# Fitting a minibinder to a helical repressor surface

A binder for this site had to cover greasy and aromatic side chains while accommodating the charges around them. Burying nonpolar surface is generally favorable, but burying an unpaired charge is costly. The target was a metal-sensing transcriptional repressor from Paenibacillus, possibly a single domain of it, and the 77-residue binder approached it mainly with its second and third helices.

Target sequence: MNERTELLLRLREIEDRIRDLKNGVKNDLSCDEALIRIAAIQAALREVSGGLFEDHWRRCVVSHIRAGDADAVERFMHSVAKVLR

Starting binder: MSEEEEREIERIARRKAREMLRESEDVDELLERLERFMRELAEEPGPRGEELLDRFGGRLVRLVIEILLEAREEAEE

Predicted structure:
């Protein structure tokens, strides 16, 4: 559960950063500063994506492998492929 | 698990992720390498194999995703 708590915290931080960006746009935030903030949000989302796959692997995929599900790795990799292709 | 062990797993996983990215010509080849490696982990017997599957497997996938996506965004800038 520490991994889920960490993911939720990161999502809350992203939510706050998006709110701050919205307020900045309302208050004449420069284009350069807005783009810097967008880049930071993108970096944070990359971390969430990686964390979600790590959490899913540990919580679900490993147990399916241990239960003898021969297709568990393939299904997981299909999901990874959707993000990376 | 000790803090030292976690740092070592992170270091080894990061090195492996970068090796796979460097050795792969495109995303399809990367995905094939990664799937093959994960299947090999799943076949490793004993308590050590169970530990590697749980800890190393997930971390490796996380790092491959993070490094590839970061590289794509940098290339787009």

All structures and binding effects here were model predictions, and experiments might show something different.

## Trial 1: L53V+E70D

In the binder's third helix, Leu53 lay against target Trp57, Val62 and Ile65, with a backbone hydrogen bond to Trp57, while Glu70 leaned on target Arg46. The variant was predicted to perform on par with the running best, still the starting design, and was set aside. Neither shorter side chain kept a steady contact, suggesting that these interactions were dispensable.

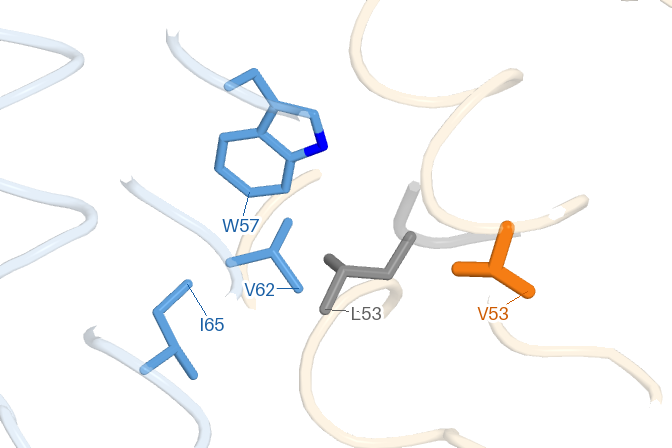
L53V beside target Trp57, Val62 and Ile65, with the old side chain gray, the new one orange and target residues blue. In every panel, a dashed line is a polar contact in that particular model; the text goes by what most predictions agree on, which may be fewer bonds.

## Trial 2: M38F+G58S

Met38, in the binder's second helix, rested on target Trp57, and Gly58, in the third, grazed target Glu54 and Trp57. With both changes in place, the modelled binder appeared to outbind the running best by far, and it took over that role.

Phe38 reached target Phe76 and Met77 as well as Trp57, and Ser58 settled against Trp57. Binder Leu31 also gained target Met77 and Leu84, although a few contacts elsewhere lapsed. A flat ring plausibly filled this aromatic patch better than flexible methionine, but the serine may have shared the credit.

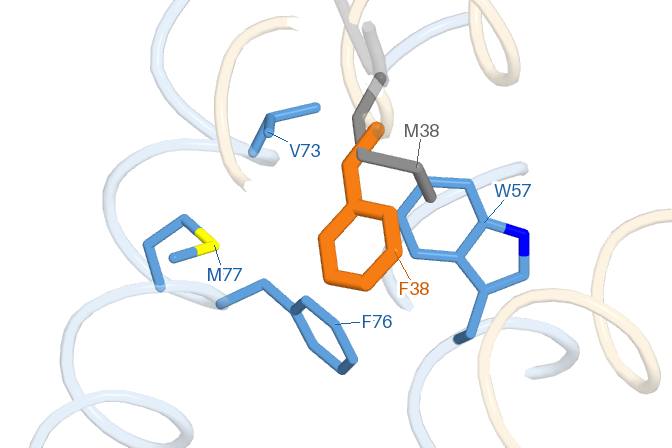
M38F among target Trp57, Val73, Phe76 and Met77.

## Trial 3: F38L+E66I

Binder Phe38 spanned target Trp57, Phe76 and Met77, and third-helix Glu66 lay over target Gly50. Adding these changes was expected to make binding much weaker, so they were dropped. Leu38 kept both aromatic neighbors but lost Met77, Ile66 met target Glu47 instead of Gly50, and binder Leu31 left target Leu84 and Arg85. An underfilled patch or a greasy group beside an acid could have been responsible.

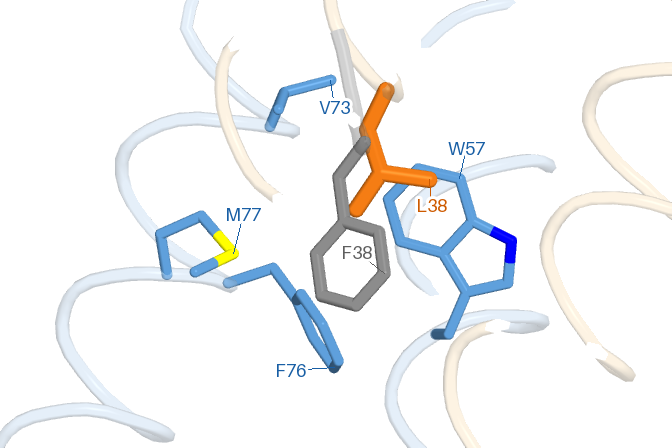
F38L with target Trp57, Val73, Phe76 and Met77.

## Trial 4: E66D+L68G

Binder Glu66 covered target Gly50, and nearby Leu68 pressed against target Leu84. The variant performed far worse than the running best in the prediction and was discarded. Asp66 and Gly68 only brushed the target. Glycine removed a hydrophobic contact and tends to loosen helices, though the shortened acid may also have mattered.

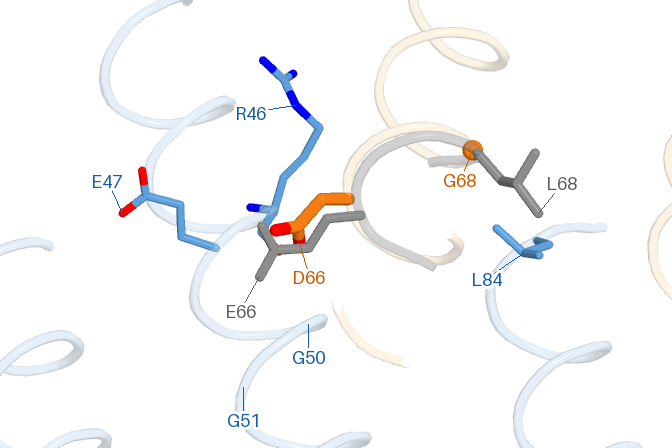
E66D+L68G near target Arg46, Glu47, Gly50, Gly51 and Leu84.

## Trial 5: E35W+G57F

The binder's second-helix Glu35 lay against target Met77, and third-helix Gly57 just reached target Trp57. With these changes, the modelled binder appeared to underperform the running best badly, and neither was kept. No reliable binding arrangement emerged, so there were no new contacts to read. Either large ring might have crowded the interface.

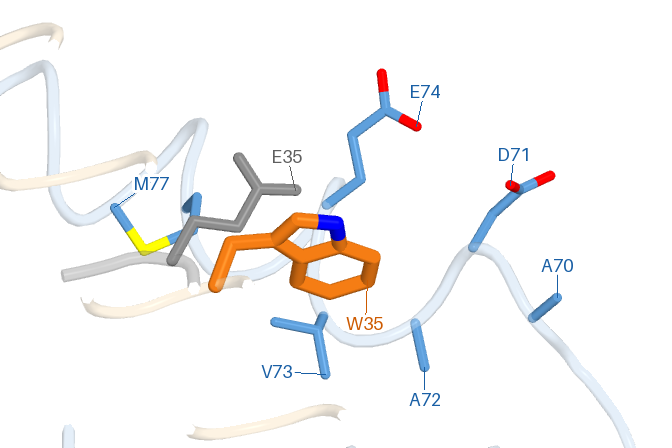
E35W, laid onto the earlier design's pose, near target Val73, Glu74 and Met77.

## Trial 6: V61S+E70Q

Val61, in the binder's third helix, nestled against target Trp57 and Phe76, while Glu70 touched target Arg46. The pair was expected to weaken binding greatly and was rejected. Gln70 kept its contact, but Ser61 lost Phe76 and scarcely met Trp57. Since position 70 had tolerated a change in trial 1, a small polar group facing aromatic rings seemed the likelier cause.

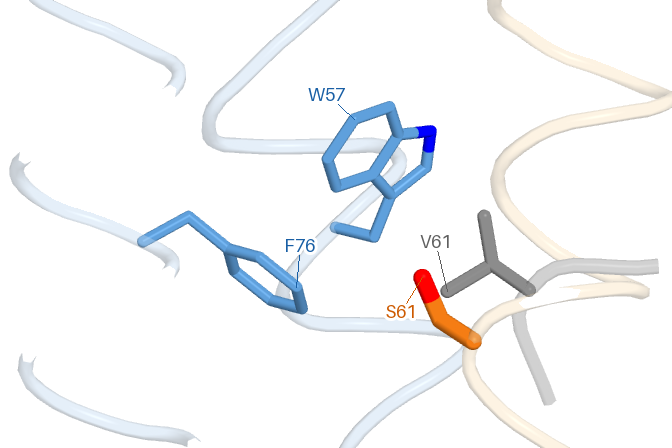
V61S beside target Trp57 and Phe76.

## Trial 7: L34V+P45V

Leu34, in the binder's second helix, touched target Met77, whereas Pro45, near that helix's end, had no lasting target contact. The variant was predicted to perform better than the running best and replaced it.

Val34 retained Met77, Val45 skimmed target Arg66, and the backbone of binder Gly46 gained a hydrogen bond to that arginine. Replacing the rigid proline may have let the backbone adjust, although neither change was tried alone.

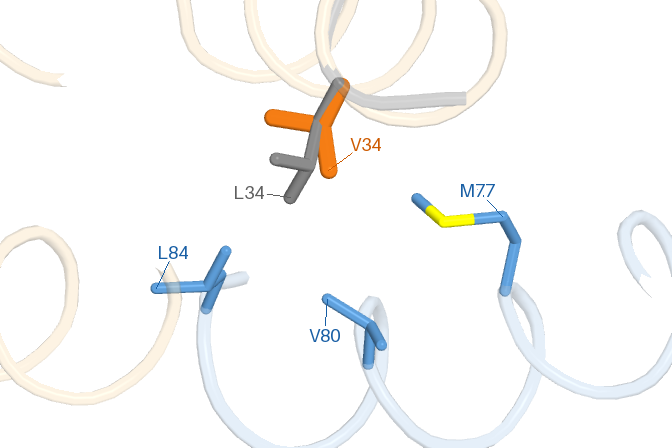
L34V near target Met77, Val80 and Leu84.

## Trial 8: E35K+G57I

Binder Glu35 still rested on target Met77, and Gly57 sat at the fringe of target Trp57. So altered, the binder was predicted to fall far short of the running best, which stayed. The complex could not be modelled with confidence. As in trial 5, bulk at binder position 57 was a suspect, as was losing Glu35.

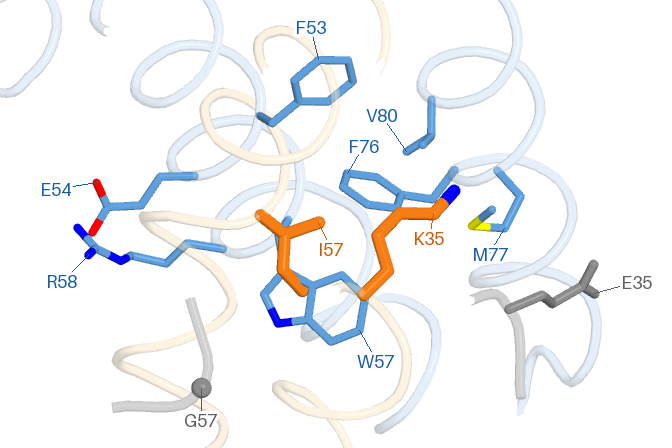
E35K+G57I, laid onto the earlier design's pose, near target Glu54, Trp57, Phe76 and Met77.

## Trial 9: E35K+L69M

Binder Glu35 contacted target Met77, while third-helix Leu69 bridged target Arg46, Val83 and Leu84. These changes were expected to make binding much weaker and were not retained. No dependable pose was found. Methionine might have fitted less snugly than branched leucine, but the charge reversal offered another explanation.

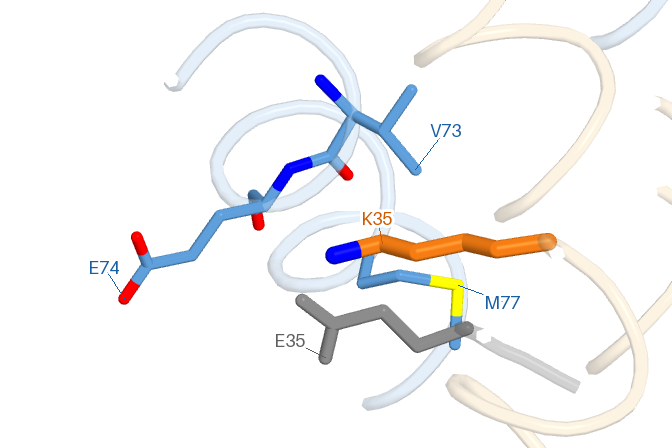
E35K, laid onto the earlier design's pose, near target Val73, Glu74 and Met77.

## Trial 10: E35K+L68A

The binder's Glu35 and Leu68 touched target Met77 and Leu84, respectively. The computed variant performed far worse than the running best and was abandoned, its placement uncertain. Alanine probably left Leu84 less covered. Every variant lacking Glu35 had fared poorly, yet each carried a second change, and the Met77 contact did not explain why an acid would be needed.

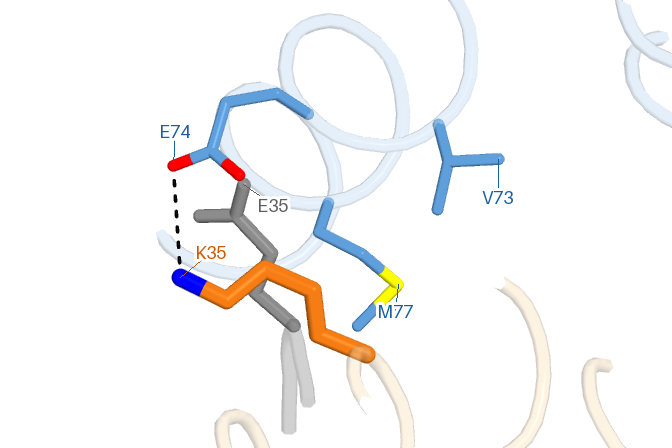
E35K with target Val73, Glu74 and Met77.

## Trial 11: E50K+E73I

Glu50, in a binder loop, lightly touched target Arg66, and third-helix Glu73 formed a salt bridge with target Arg46. With both replaced, the modelled binder appeared to trail the running best by a wide margin, and the changes were dropped. Its position on the target was unresolved. Lys50 might have repelled one arginine, while Ile73 could not pair with the other.

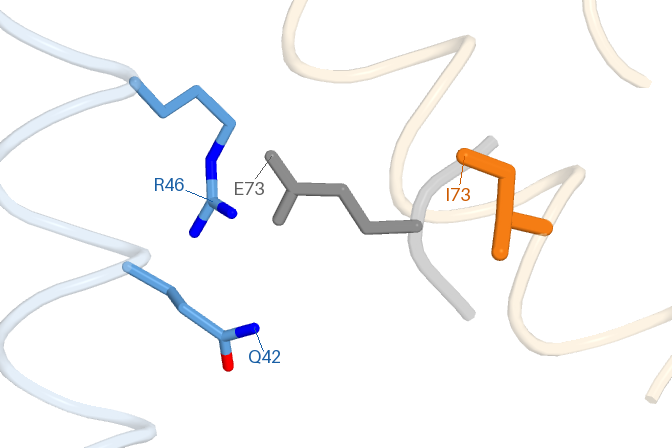
E73I, laid onto the earlier design's pose, beside target Gln42 and Arg46.

## Trial 12: D28W+I65M

Asp28, early in the binder's second helix, paired with target Arg85, and third-helix Ile65 sat against target Phe53 and Phe76. The changes were predicted to weaken binding sharply and went no further. No convincing complex emerged. Losing the salt bridge, or trading compact isoleucine for a more flexible chain, could have been the cause.

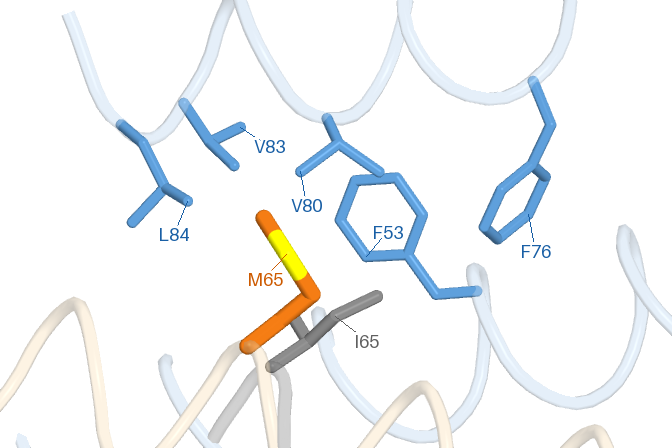
I65M, laid onto the earlier design's pose, among target Phe53, Phe76, Val80, Val83 and Leu84.

## Trial 13: F38Y+R59K

Binder Phe38 occupied the patch of target Trp57, Phe76 and Met77, while third-helix Arg59 formed a salt bridge with target Glu54. The variant was predicted to perform far worse than the running best and was discarded, with no trustworthy pose. Tyrosine may have buried an unpartnered hydroxyl, or lysine may have paired less well than arginine.

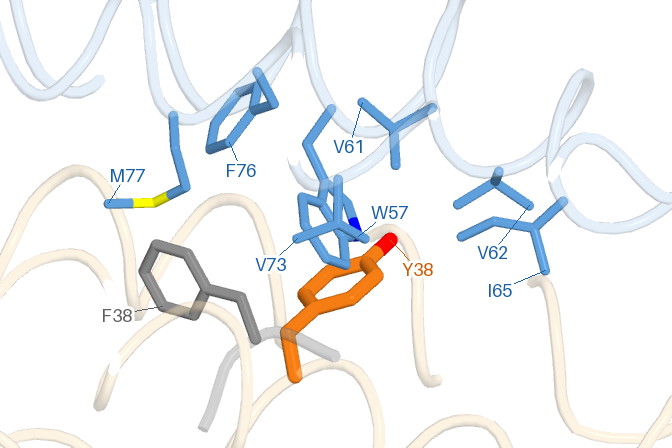
F38Y, laid onto the earlier design's pose, near target Trp57, Val73, Phe76 and Met77.

## Trial 14: R39H+V45R

In the binder's second helix, Arg39 lay along target Val73 and Val45 brushed target Arg66. With these changes, the modelled binder appeared to underperform the running best severely, so both were rejected. His39 still touched Val73, but Arg45 found no steady partner, and binder Gly46 lost its hydrogen bond to Arg66. Repulsion between the arginines was plausible, though the histidine could have contributed.

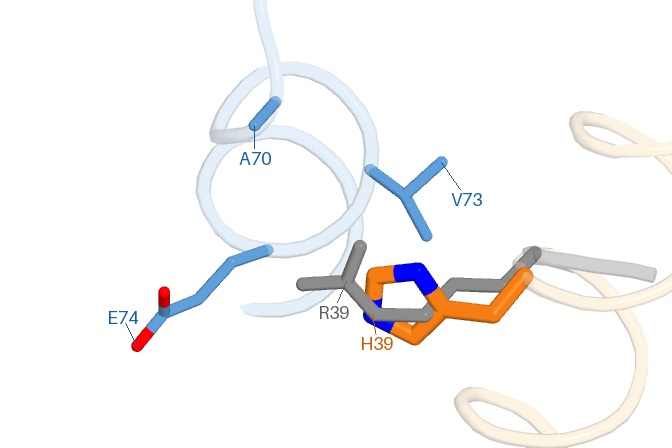
R39H near target Ala70, Val73 and Glu74.

## Trial 15: A42F+S58T

The binder's second-helix Ala42 tucked against target Trp57 and Ile65, and Ser58 now hydrogen-bonded to target Arg58. Adding the pair was expected to make binding far weaker, and it was not kept. The docking was uncertain. A ring probably lacked room where alanine already touched, though threonine's extra methyl might also have interfered.

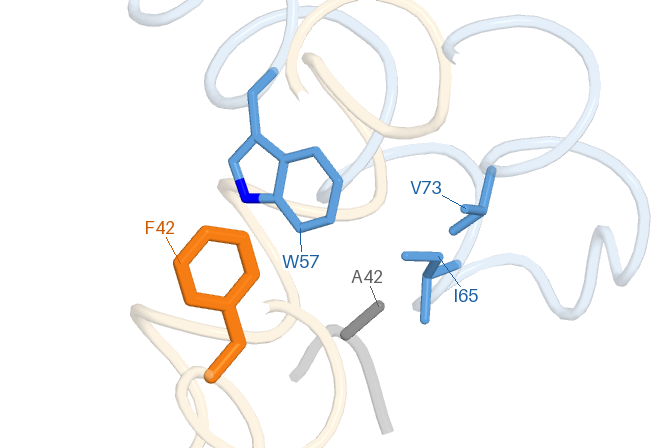
A42F, laid onto the earlier design's pose, against target Trp57, Ile65 and Val73.

## Trial 16: L31E+R62L

The binder's second-helix Leu31 contacted target Met77, Ala81, Leu84 and Arg85. Third-helix Arg62 lay over target Gly50 and paired with Glu54, despite the like charge of target Arg10 nearby. The variant was predicted to perform far worse than the running best and was dropped, lacking a credible pose. The changes put a charge on a mostly greasy surface and removed a salt bridge, and either could have been costly.

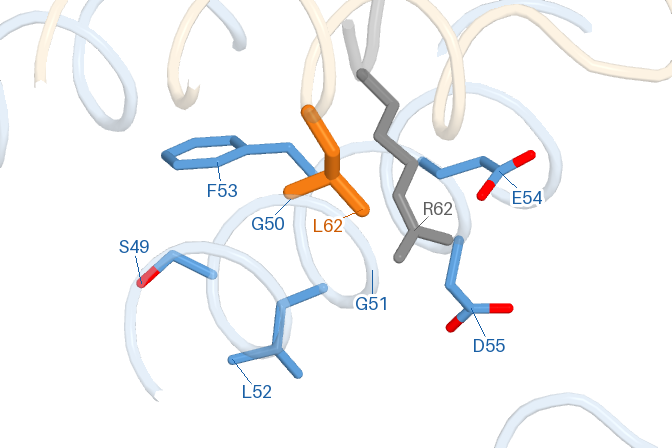
R62L, laid onto the earlier design's pose, near target Gly50, Gly51, Phe53 and Glu54.

## What the predictions favored

The best design came from trial 7 and carried L34V+M38F+P45V+G58S. It was predicted to bind far better than the start, with a confidently modelled interface.

Final binder: MSEEEEREIERIARRKAREMLRESEDVDELLERVERFFRELAEEVGPRGEELLDRFGSRLVRLVIEILLEAREEAEE

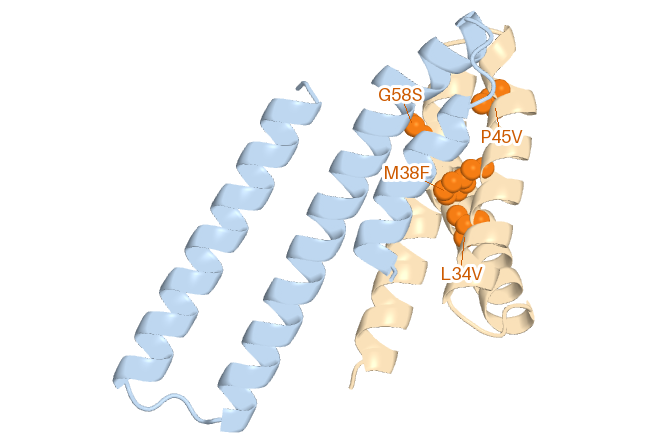
The final complex, with the target pale blue, the binder pale orange and side chains that differ from the start as orange spheres.

Because changes came in pairs, individual preferences remained inferences. The predictions favored a hydrophobic center, with binder Phe38, Val61 and Ile65 covering target Phe53, Trp57, Phe76 and Met77. Binder Leu31, Leu68 and Leu69 extended that cover around target Leu84, while valine sufficed at binder position 34.

At the rim, they favored complementary charges: binder Asp28, Asp54 and Glu73 opposite target Arg85, Arg66 and Arg46, and binder Arg59 and Arg62 opposite target Glu54. They also favored keeping binder Glu35 and Glu66, with small residues at 42, 57 and 58 and valine at 45.

The changes to avoid, by these predictions, were shrinking the central hydrophobic side chains or making them polar, adding bulk beside target Trp57, removing salt bridges, and placing positive charge near target Arg66.